# A nanobody against a Marinomonas DUF2384 protein

The surface this nanobody covers is a patch of helices and loops that includes the C-terminus of its target, a DUF2384 domain-containing protein from Marinomonas.

Target sequence: MTNETAPYLKAITFCISWLADQASDEKWALSDEEVCQLLGGAPLSSWHEWKKMAKDKKQFELNQDVIDRLILLLKIHESIAMSAPSGAIYDFFKRPINHPTFEGKSAKESLLLDNSMDNLNRIMLFFRSRIF

Starting nanobody: QVQLVETGGGLVQAGGSLRLSCVASGGTSSINNVGWFRQAPGKERDFVAGIRRLDGGTYYQDSVKGRFTISRDNAKNTVYLQMNSLKPEDTAVYYCKAVLRGENPGELGSEVWGRGTLVTVSS

The predicted pose of the binder on its target:
């Protein structure tokens, strides 16, 4: 592994490990199938392998679309965490939000119904604008 | 109804300093994060600095980092923006913004803007 690839592996290992934990029932409550949906229709076997490789600190690669999606999901979480009152971080993702951006849905429901990069960006930008 | 009033704007020479104040009134216990924004002529309103209510964490646009300091006085319901080493590029109308807490967990709170205060930095 060259110096140019070590930061890459650290970053994707963090993102995969983070999303695996974020999907837990007490957080975003995403099934493995729903995670795959958010990652652009990634195969379930790929998601299981990525989790295993990240956990074992082994080398693996992700295509750029999956990386971009992981970054956007992390930015959504970070924007919510920076803006939310104590104890409400995961509710802002899971509960319906009364705003035209969501059309009566939660962020979770919106992204599962429309997993396009445009919708991921739109949802991320909404929460980012709410920090300050 | 939360209201925000900015004061402290004016004309200052480059290299000078100004302190802006954002005084909040009405229902101030619902205020969460507070930010300063600015709008130069012909440009969109841009983030300048912000302060989180919960932990007092401060955040700055890169162009003002090290020159501007945001701070809070909870007893006076006031957020300040200390602006040092001012440049002509800092000329803008400066707006205070508060994001409010929602009534229930996970509910969206309102956003409130002040009317702005003009800062002019002459060369």
């Amino acid at each position: 592994m060259t110096n140019e690839t070590a930061p890459y592996l650290k970053a994707i290992t963090f993102c995969i490990s983070w999303l695996a934990d974020q999907a837990s029932d007490e957080k975003w409550a995403l099934s493995d199938e729903e995670v795959c949906q958010l990652l652009g229709g990634a195969p379930l076997s790929s998601w299981h392998e990525w989790k295993k490789m990240a956990k074992d600190k082994k080398q693996f690669e992700l295509n750029q679309d999956v990386i971009d999606r992981l970054i956007l999901l992390l930015k959504i979480h970070e924007s919510i965490a920076m803006s939310a009152p104590s104890g409400a971080i995961y509710d802002f993702f899971k509960r319906p939000i009364n705003h035209p951006t969501f059309e009566g849905k939660s962020a979770k429901e919106s992204l599962l119904l429309d997993n396009s990069m445009d919708n991921l960006n739109r949802i991320m930008l909404f929460f980012r604008s709410r920090i300050f | 109804q939360v209201q925000l009033v900015e004061t402290g704007g004016g004309l200052v020479q480059a290299g000078g300093s100004l302190r802006l104040s954002c005084v909040a009134s009405g229902g101030t216990s619902s205020i969460n994060n507070v930010g300063w924004f600015r709008q130069a002529p012909g440009k969109e309103r841009d983030f300048v600095a912000g302060i989180r209510r919960l932990d007092g964490g401060t955040y700055y646009q890169d162009s003002v980092k090290g020159r501007f300091t945001i701070s809070r006085d909870n007893a006076k319901n006031t957020v300040y923006l200390q602006m040092n080493s001012l440049k002509p590029e800092d000329t803008a109308v400066y707006y205070c913004k508060a994001v409010l807490r929602g009534e229930n967990p996970g509910e969206l709170g309102s956003e409130v803007w002040g009317r702005g205060t003009l800062v002019t930095v002459s060369s």

Binding was never measured: every structure and outcome here is a computed prediction. Numbering runs sequentially along each chain, without an antibody scheme, and residues are the binder's unless labelled as the target's. Each mutant is built on and compared with the incumbent, the best design so far.

## CDR2 and its neighbours

Arg52Tyr+Gly106Tyr alters two loops. In CDR2, Arg52 hydrogen-bonds to the backbone of target Ala81 and Met82 and rests against target Met82 and Phe132. In CDR3, Gly106 only grazes the target. The likely effect is that binding gets much weaker. No reliable complex emerges, perhaps because tyrosine cannot reproduce arginine's hydrogen bonds.

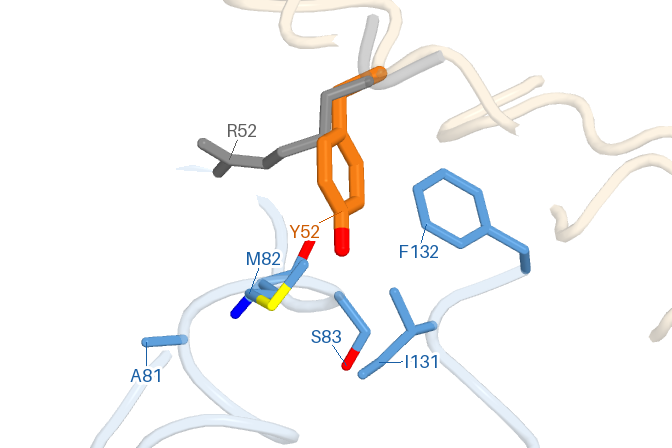
Arg52Tyr near target Ala81, Met82 and Phe132, with the old side chain gray, the new one orange and target residues blue. The close-ups each come from a single predicted structure, whose polar contacts are dashed; the text counts only contacts that most of the models share.

Gly35Ala+Leu54Asp changes a CDR1 glycine with no lasting contact and a CDR2 leucine lying against target Ser86. What the pair does to predicted binding is weaken it. The placement becomes uncertain, so neither added bulk nor added charge can be singled out.

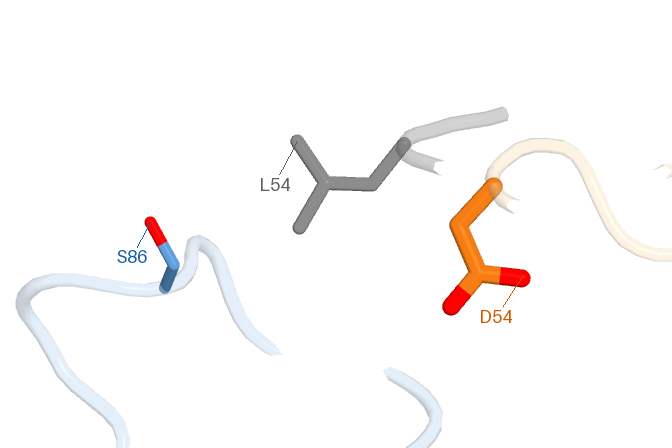
Leu54Asp beside target Ser86.

## CDR3 and the rim of the site

Gly106Tyr+Leu108Glu revisits the glycine and replaces a CDR3 leucine that leans on target Ile97, His99, Phe126 and Arg130. Introduced into this binder, the pair is a predicted improvement, and it becomes the incumbent.

The binder shifts. Tyr106 settles among target Ala84, Phe92, Ile97, Phe126, Phe127 and Arg130 and hydrogen-bonds to target Ser83, while Glu108 merely brushes target Asn98. A ring with a polar tip plausibly suits this largely hydrophobic pocket. Since the first mutant also carried Tyr106, its effect evidently depends on the accompanying mutation.

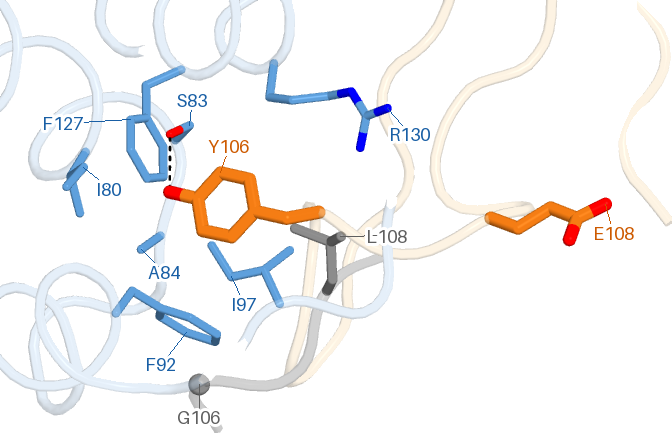
Gly106Tyr+Leu108Glu with target Ser83, Phe92, Ile97, Phe127 and Arg130.

Lys97Arg+Tyr106His replaces that pocket tyrosine and a CDR3 lysine that touches target Phe132 and hydrogen-bonds to the backbone of target Ser129 and Phe132. This variant is predicted to bind the target worse. Arg97 keeps those bonds but brings positive charge close to target Arg130. His106 retains the bond to target Ser83 but loses some packing and a backbone bond to target Arg130. Repulsion or a less well filled pocket could be responsible.

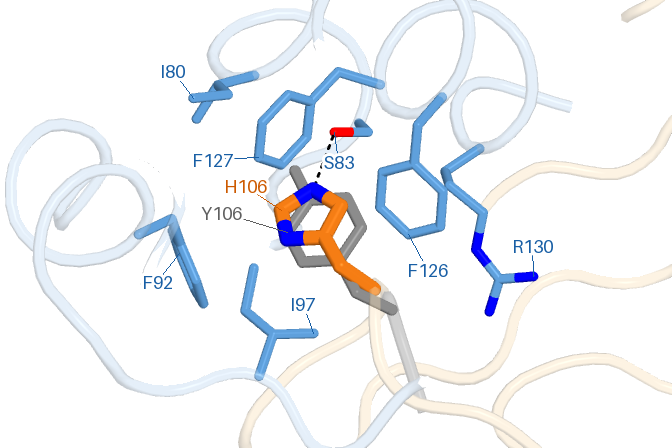
Tyr106His among target Ser83, Phe92, Phe126 and Phe127.

In Tyr59Ile+Glu103Trp, the outgoing CDR2 tyrosine covers target Met82 and Phe132, while the CDR3 glutamate skims target Pro85 and Phe92. Put simply, the pair is expected to make this binder stick less tightly. Ile59 reaches only target Phe132, and Trp103 finds no steady partner, so the new hydrophobic side chains seem to return less than was given up.

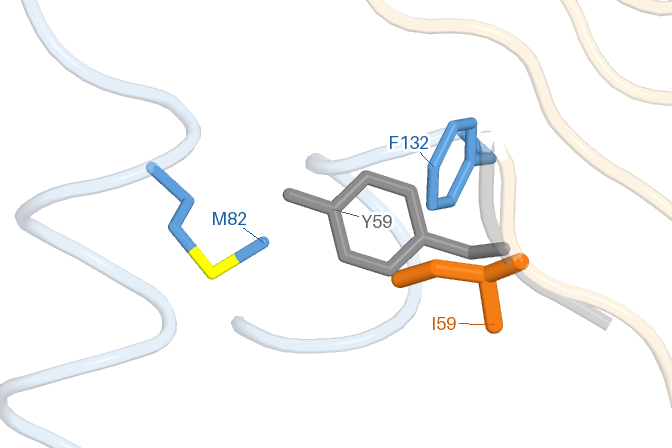
Tyr59Ile with target Met82 and Phe132.

Glu107Asp+Ser110Gly shortens two CDR3 residues. Both lightly touch target Arg130, and Glu107 also brushes target Asn98. Modelled in complex with the target, this variant is seemingly a stronger binder, and it takes over as incumbent.

Asp107 sits against target Asn98 and bonds to its backbone, while its own backbone bonds to target Arg130. Gly110 stays peripheral. In CDR1, Asn32 and Asn33 regain backbone partners at target Ser83 and Met82. The shorter acid may fit the target loop better, though glycine could also help CDR3 settle.

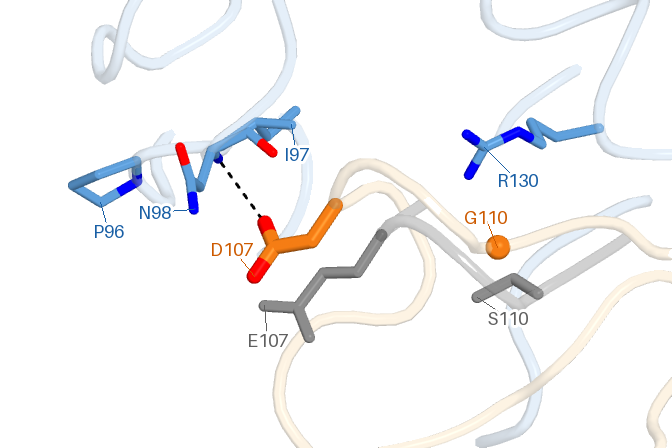
Glu107Asp+Ser110Gly near target Ile97, Asn98 and Arg130.

Tyr59Arg+Tyr106Val removes two rings, one over target Met82 and Phe132, the other in the pocket, where it now also bonds to the backbone of target Ala84. The likely effect is far weaker binding. The model finds no convincing arrangement. Valine is short and has no hydroxyl, so it probably serves the pocket poorly, but Arg59 may contribute too.

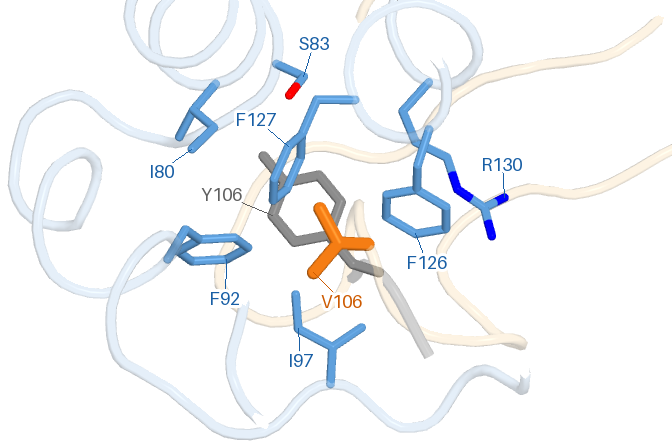
Tyr106Val among target Ser83, Phe92, Ile97 and Phe127.

## Around the target's C-terminus

Asn33Val+Arg101Trp changes an asparagine that touches target Phe132 and bonds to the backbone of target Met82 and Ile131, along with a CDR3 arginine resting on target Pro85. What this does to computed binding is weaken it greatly. Val33 still meets target Phe132, but its side chain cannot hydrogen-bond, and Trp101 makes no lasting contact. Asn32 also lets go of the target, suggesting that a small polar network has unravelled.

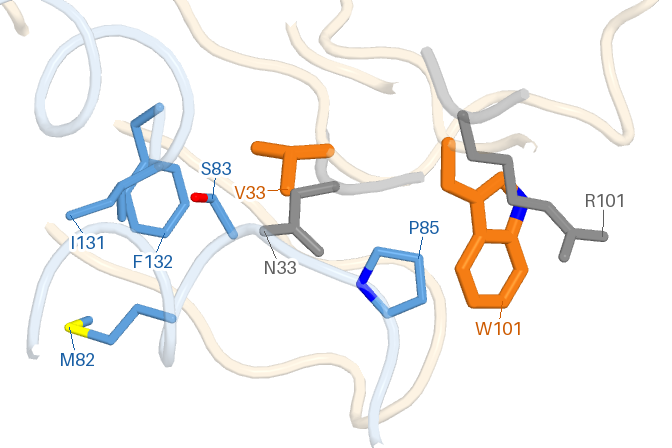
Asn33Val+Arg101Trp near target Met82, Pro85, Ile131 and Phe132.

Val34Tyr+Ile51Val involves CDR1 and CDR2 residues at the fringe of target Phe132. In this binder, the pair is a predicted setback. Both replacements remain marginal, yet Asn32 and Asn33 lose their bonds to target Ser83 and Met82. The effect may be indirect, through a change in CDR1's shape.

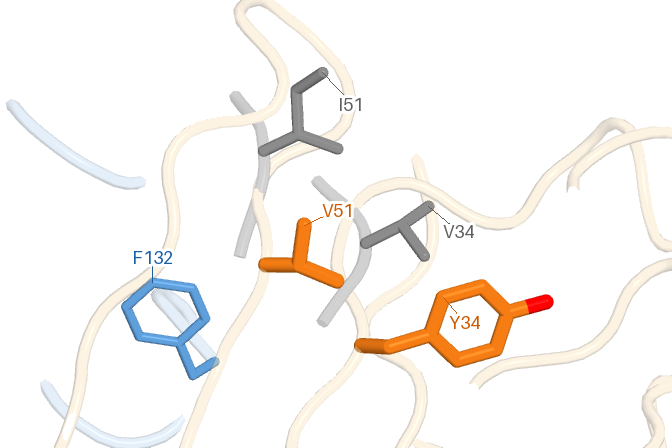
Val34Tyr+Ile51Val around target Phe132.

Asn33Pro+Gly50Asn again replaces the backbone-binding asparagine, together with a CDR2 glycine just within reach of target Phe132. The variant is expected to bind far worse. It has no dependable placement. Proline, like valine, lacks asparagine's hydrogen-bonding amide, although crowding by Asn50 is another possible cause.

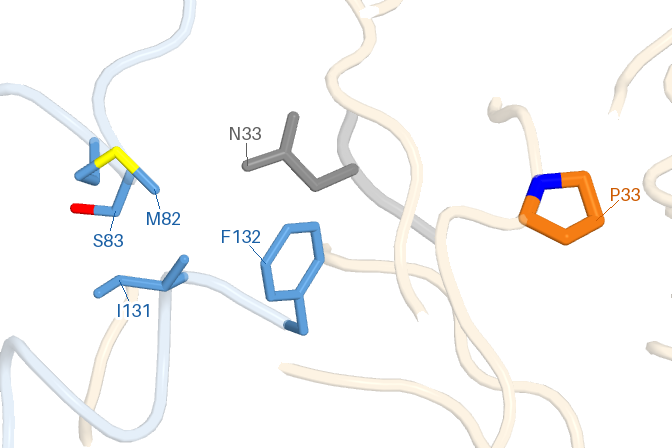
Asn33Pro with target Met82, Ile131 and Phe132.

## Contacts with the target's phenylalanines

Tyr59Glu+Tyr106Ser exchanges the ring over target Met82 and Phe132 and the ring in the pocket for polar side chains. Put simply, the binder is predicted to stick much less tightly. No trustworthy complex forms. Serine keeps a hydroxyl but lacks tyrosine's reach and surface, and glutamate seems a poor partner for nonpolar neighbours.

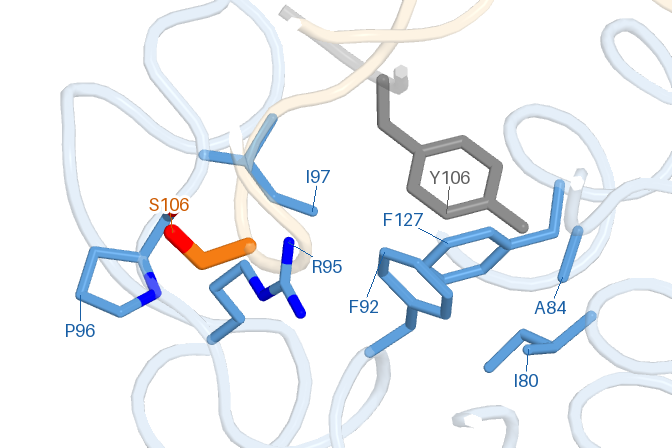
Tyr106Ser near target Ala84, Phe92, Ile97 and Phe127.

Tyr59Leu+Lys97Ser changes two residues touching target Phe132, the lysine also bonding to its backbone and that of target Ser129. As modelled, the variant is seemingly a far weaker binder. Its position is unresolved. Serine is probably too short for lysine's bonds, which may include an attraction to the target's terminal carboxylate, and leucine offers no ring.

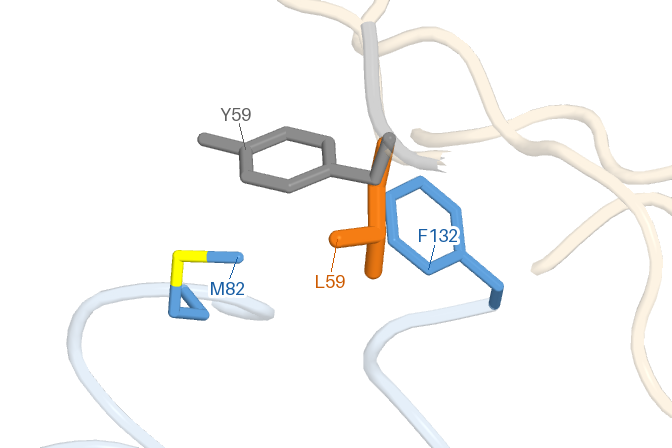
Tyr59Leu beside target Met82 and Phe132.

Pro105Gln+Tyr106Arg replaces the pocket tyrosine and the preceding proline, which lies against target Pro85 and Phe92 and makes a backbone bond to target Arg130. The likely effect is that binding gets much weaker. Gln105 now bonds to target Arg95, while Arg106 lies outside the pocket, contacting target Pro96 and Asn98. A new salt bridge from Glu108 to target Arg130 apparently cannot make up for the vacated hydrophobic site.

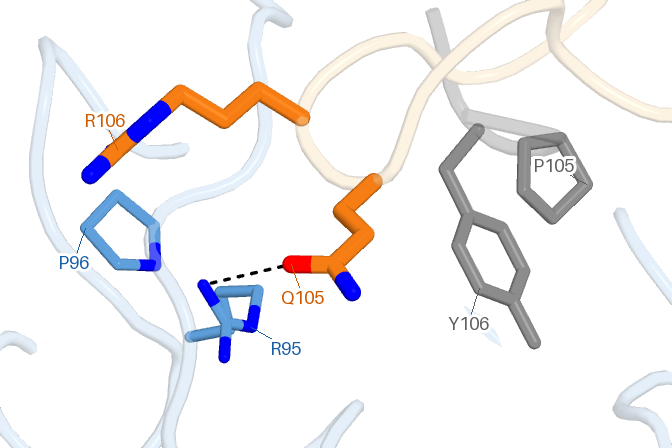
Pro105Gln+Tyr106Arg with target Arg95 and Pro96.

## The backbone contacts of CDR1 and CDR3

Gly50His+Asp107Tyr enlarges the glycine bordering target Phe132 and the aspartate bonded to target Asn98 and Arg130. What the pair does to predicted binding is weaken it sharply. The model cannot place the binder with confidence. Both mutants that enlarge Gly50 fare badly, suggesting limited room there, but the loss of aspartate's fit could matter as much.

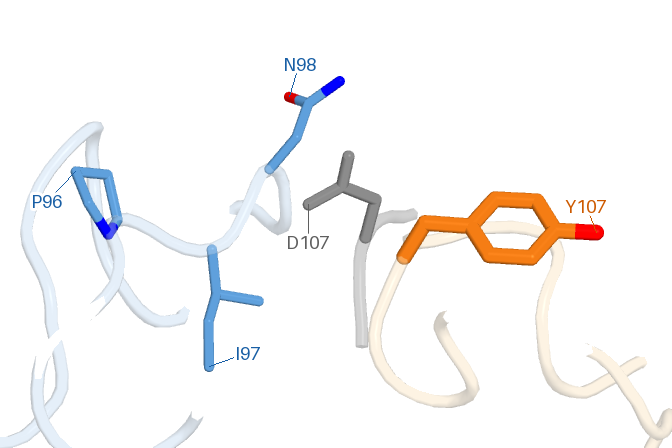
Asp107Tyr near target Pro96, Ile97 and Asn98.

Asn32Arg+Pro105Thr replaces an asparagine that bonds to the backbone of target Ser83 and touches target Pro85, plus the proline against target Pro85 and Phe92. Introduced into this binder, the pair is a computed improvement and gives a new incumbent.

Arg32 lies along target Ser83 and bonds to the backbone of target Arg130 and Ile131, plausibly because its long side chain can reach the carbonyls at this helix end. Thr105 keeps the backbone bond to target Arg130, and Glu103 gains a salt bridge with target Arg95. These gains appear to outweigh the loss of Asn33's and Arg52's contacts with target Met82, though neither mutation is tested alone.

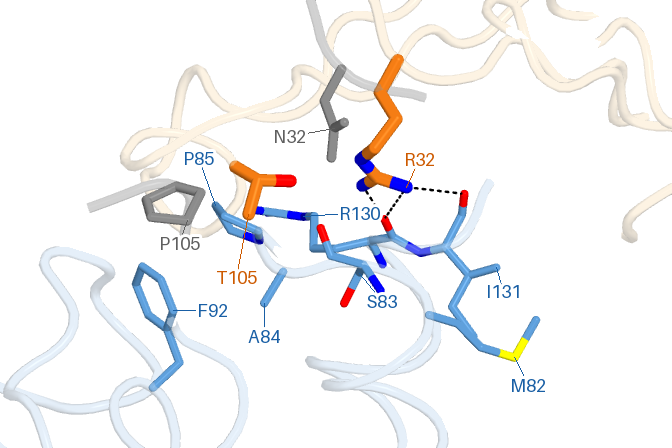
Asn32Arg+Pro105Thr with target Ser83, Pro85, Arg130 and Ile131.

## The whole interface

This last incumbent is the best design overall, carrying Asn32Arg+Pro105Thr+Gly106Tyr+Glu107Asp+Leu108Glu+Ser110Gly. It is predicted to bind far better than the starting nanobody, with a confidently modelled interface.

Final nanobody: QVQLVETGGGLVQAGGSLRLSCVASGGTSSIRNVGWFRQAPGKERDFVAGIRRLDGGTYYQDSVKGRFTISRDNAKNTVYLQMNSLKPEDTAVYYCKAVLRGENTYDEGGEVWGRGTLVTVSS

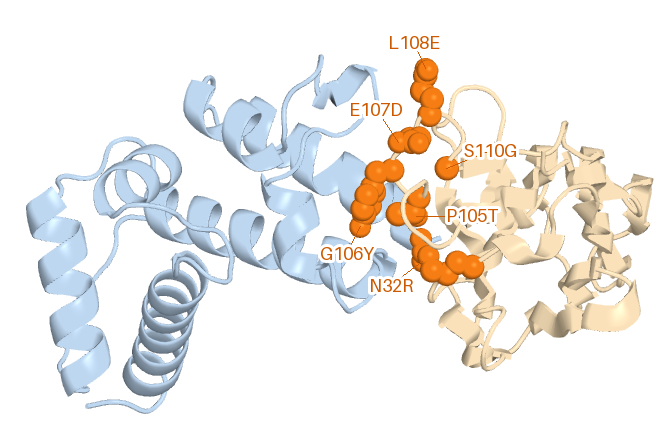
The final complex, with the target pale blue, the binder pale orange and the side chains that differ from the start as orange spheres.

The predictions favor a binder that holds two hydrophobic features. The pocket lined by target Phe92, Phe126 and Phe127 suits tyrosine at 106, whose hydroxyl can reach target Ser83. Target Phe132 is enclosed by aromatic Phe37, Phe47 and Tyr59, together with Val99.

Around these, the predictions favor hydrogen-bond donors for the target's C-terminal backbone: arginine at 32, asparagine at 33 and lysine at 97. They also favor a short aspartate at 107, and glutamates at 103 and 111 to pair with target Arg95 and Arg130.

Because the mutations come in pairs, the warnings are tentative. The predictions argue against replacing Tyr59, Tyr106 or Lys97, removing the amide at 33, enlarging Gly50, and adding tryptophan at 101 or 103, where it finds no steady contact.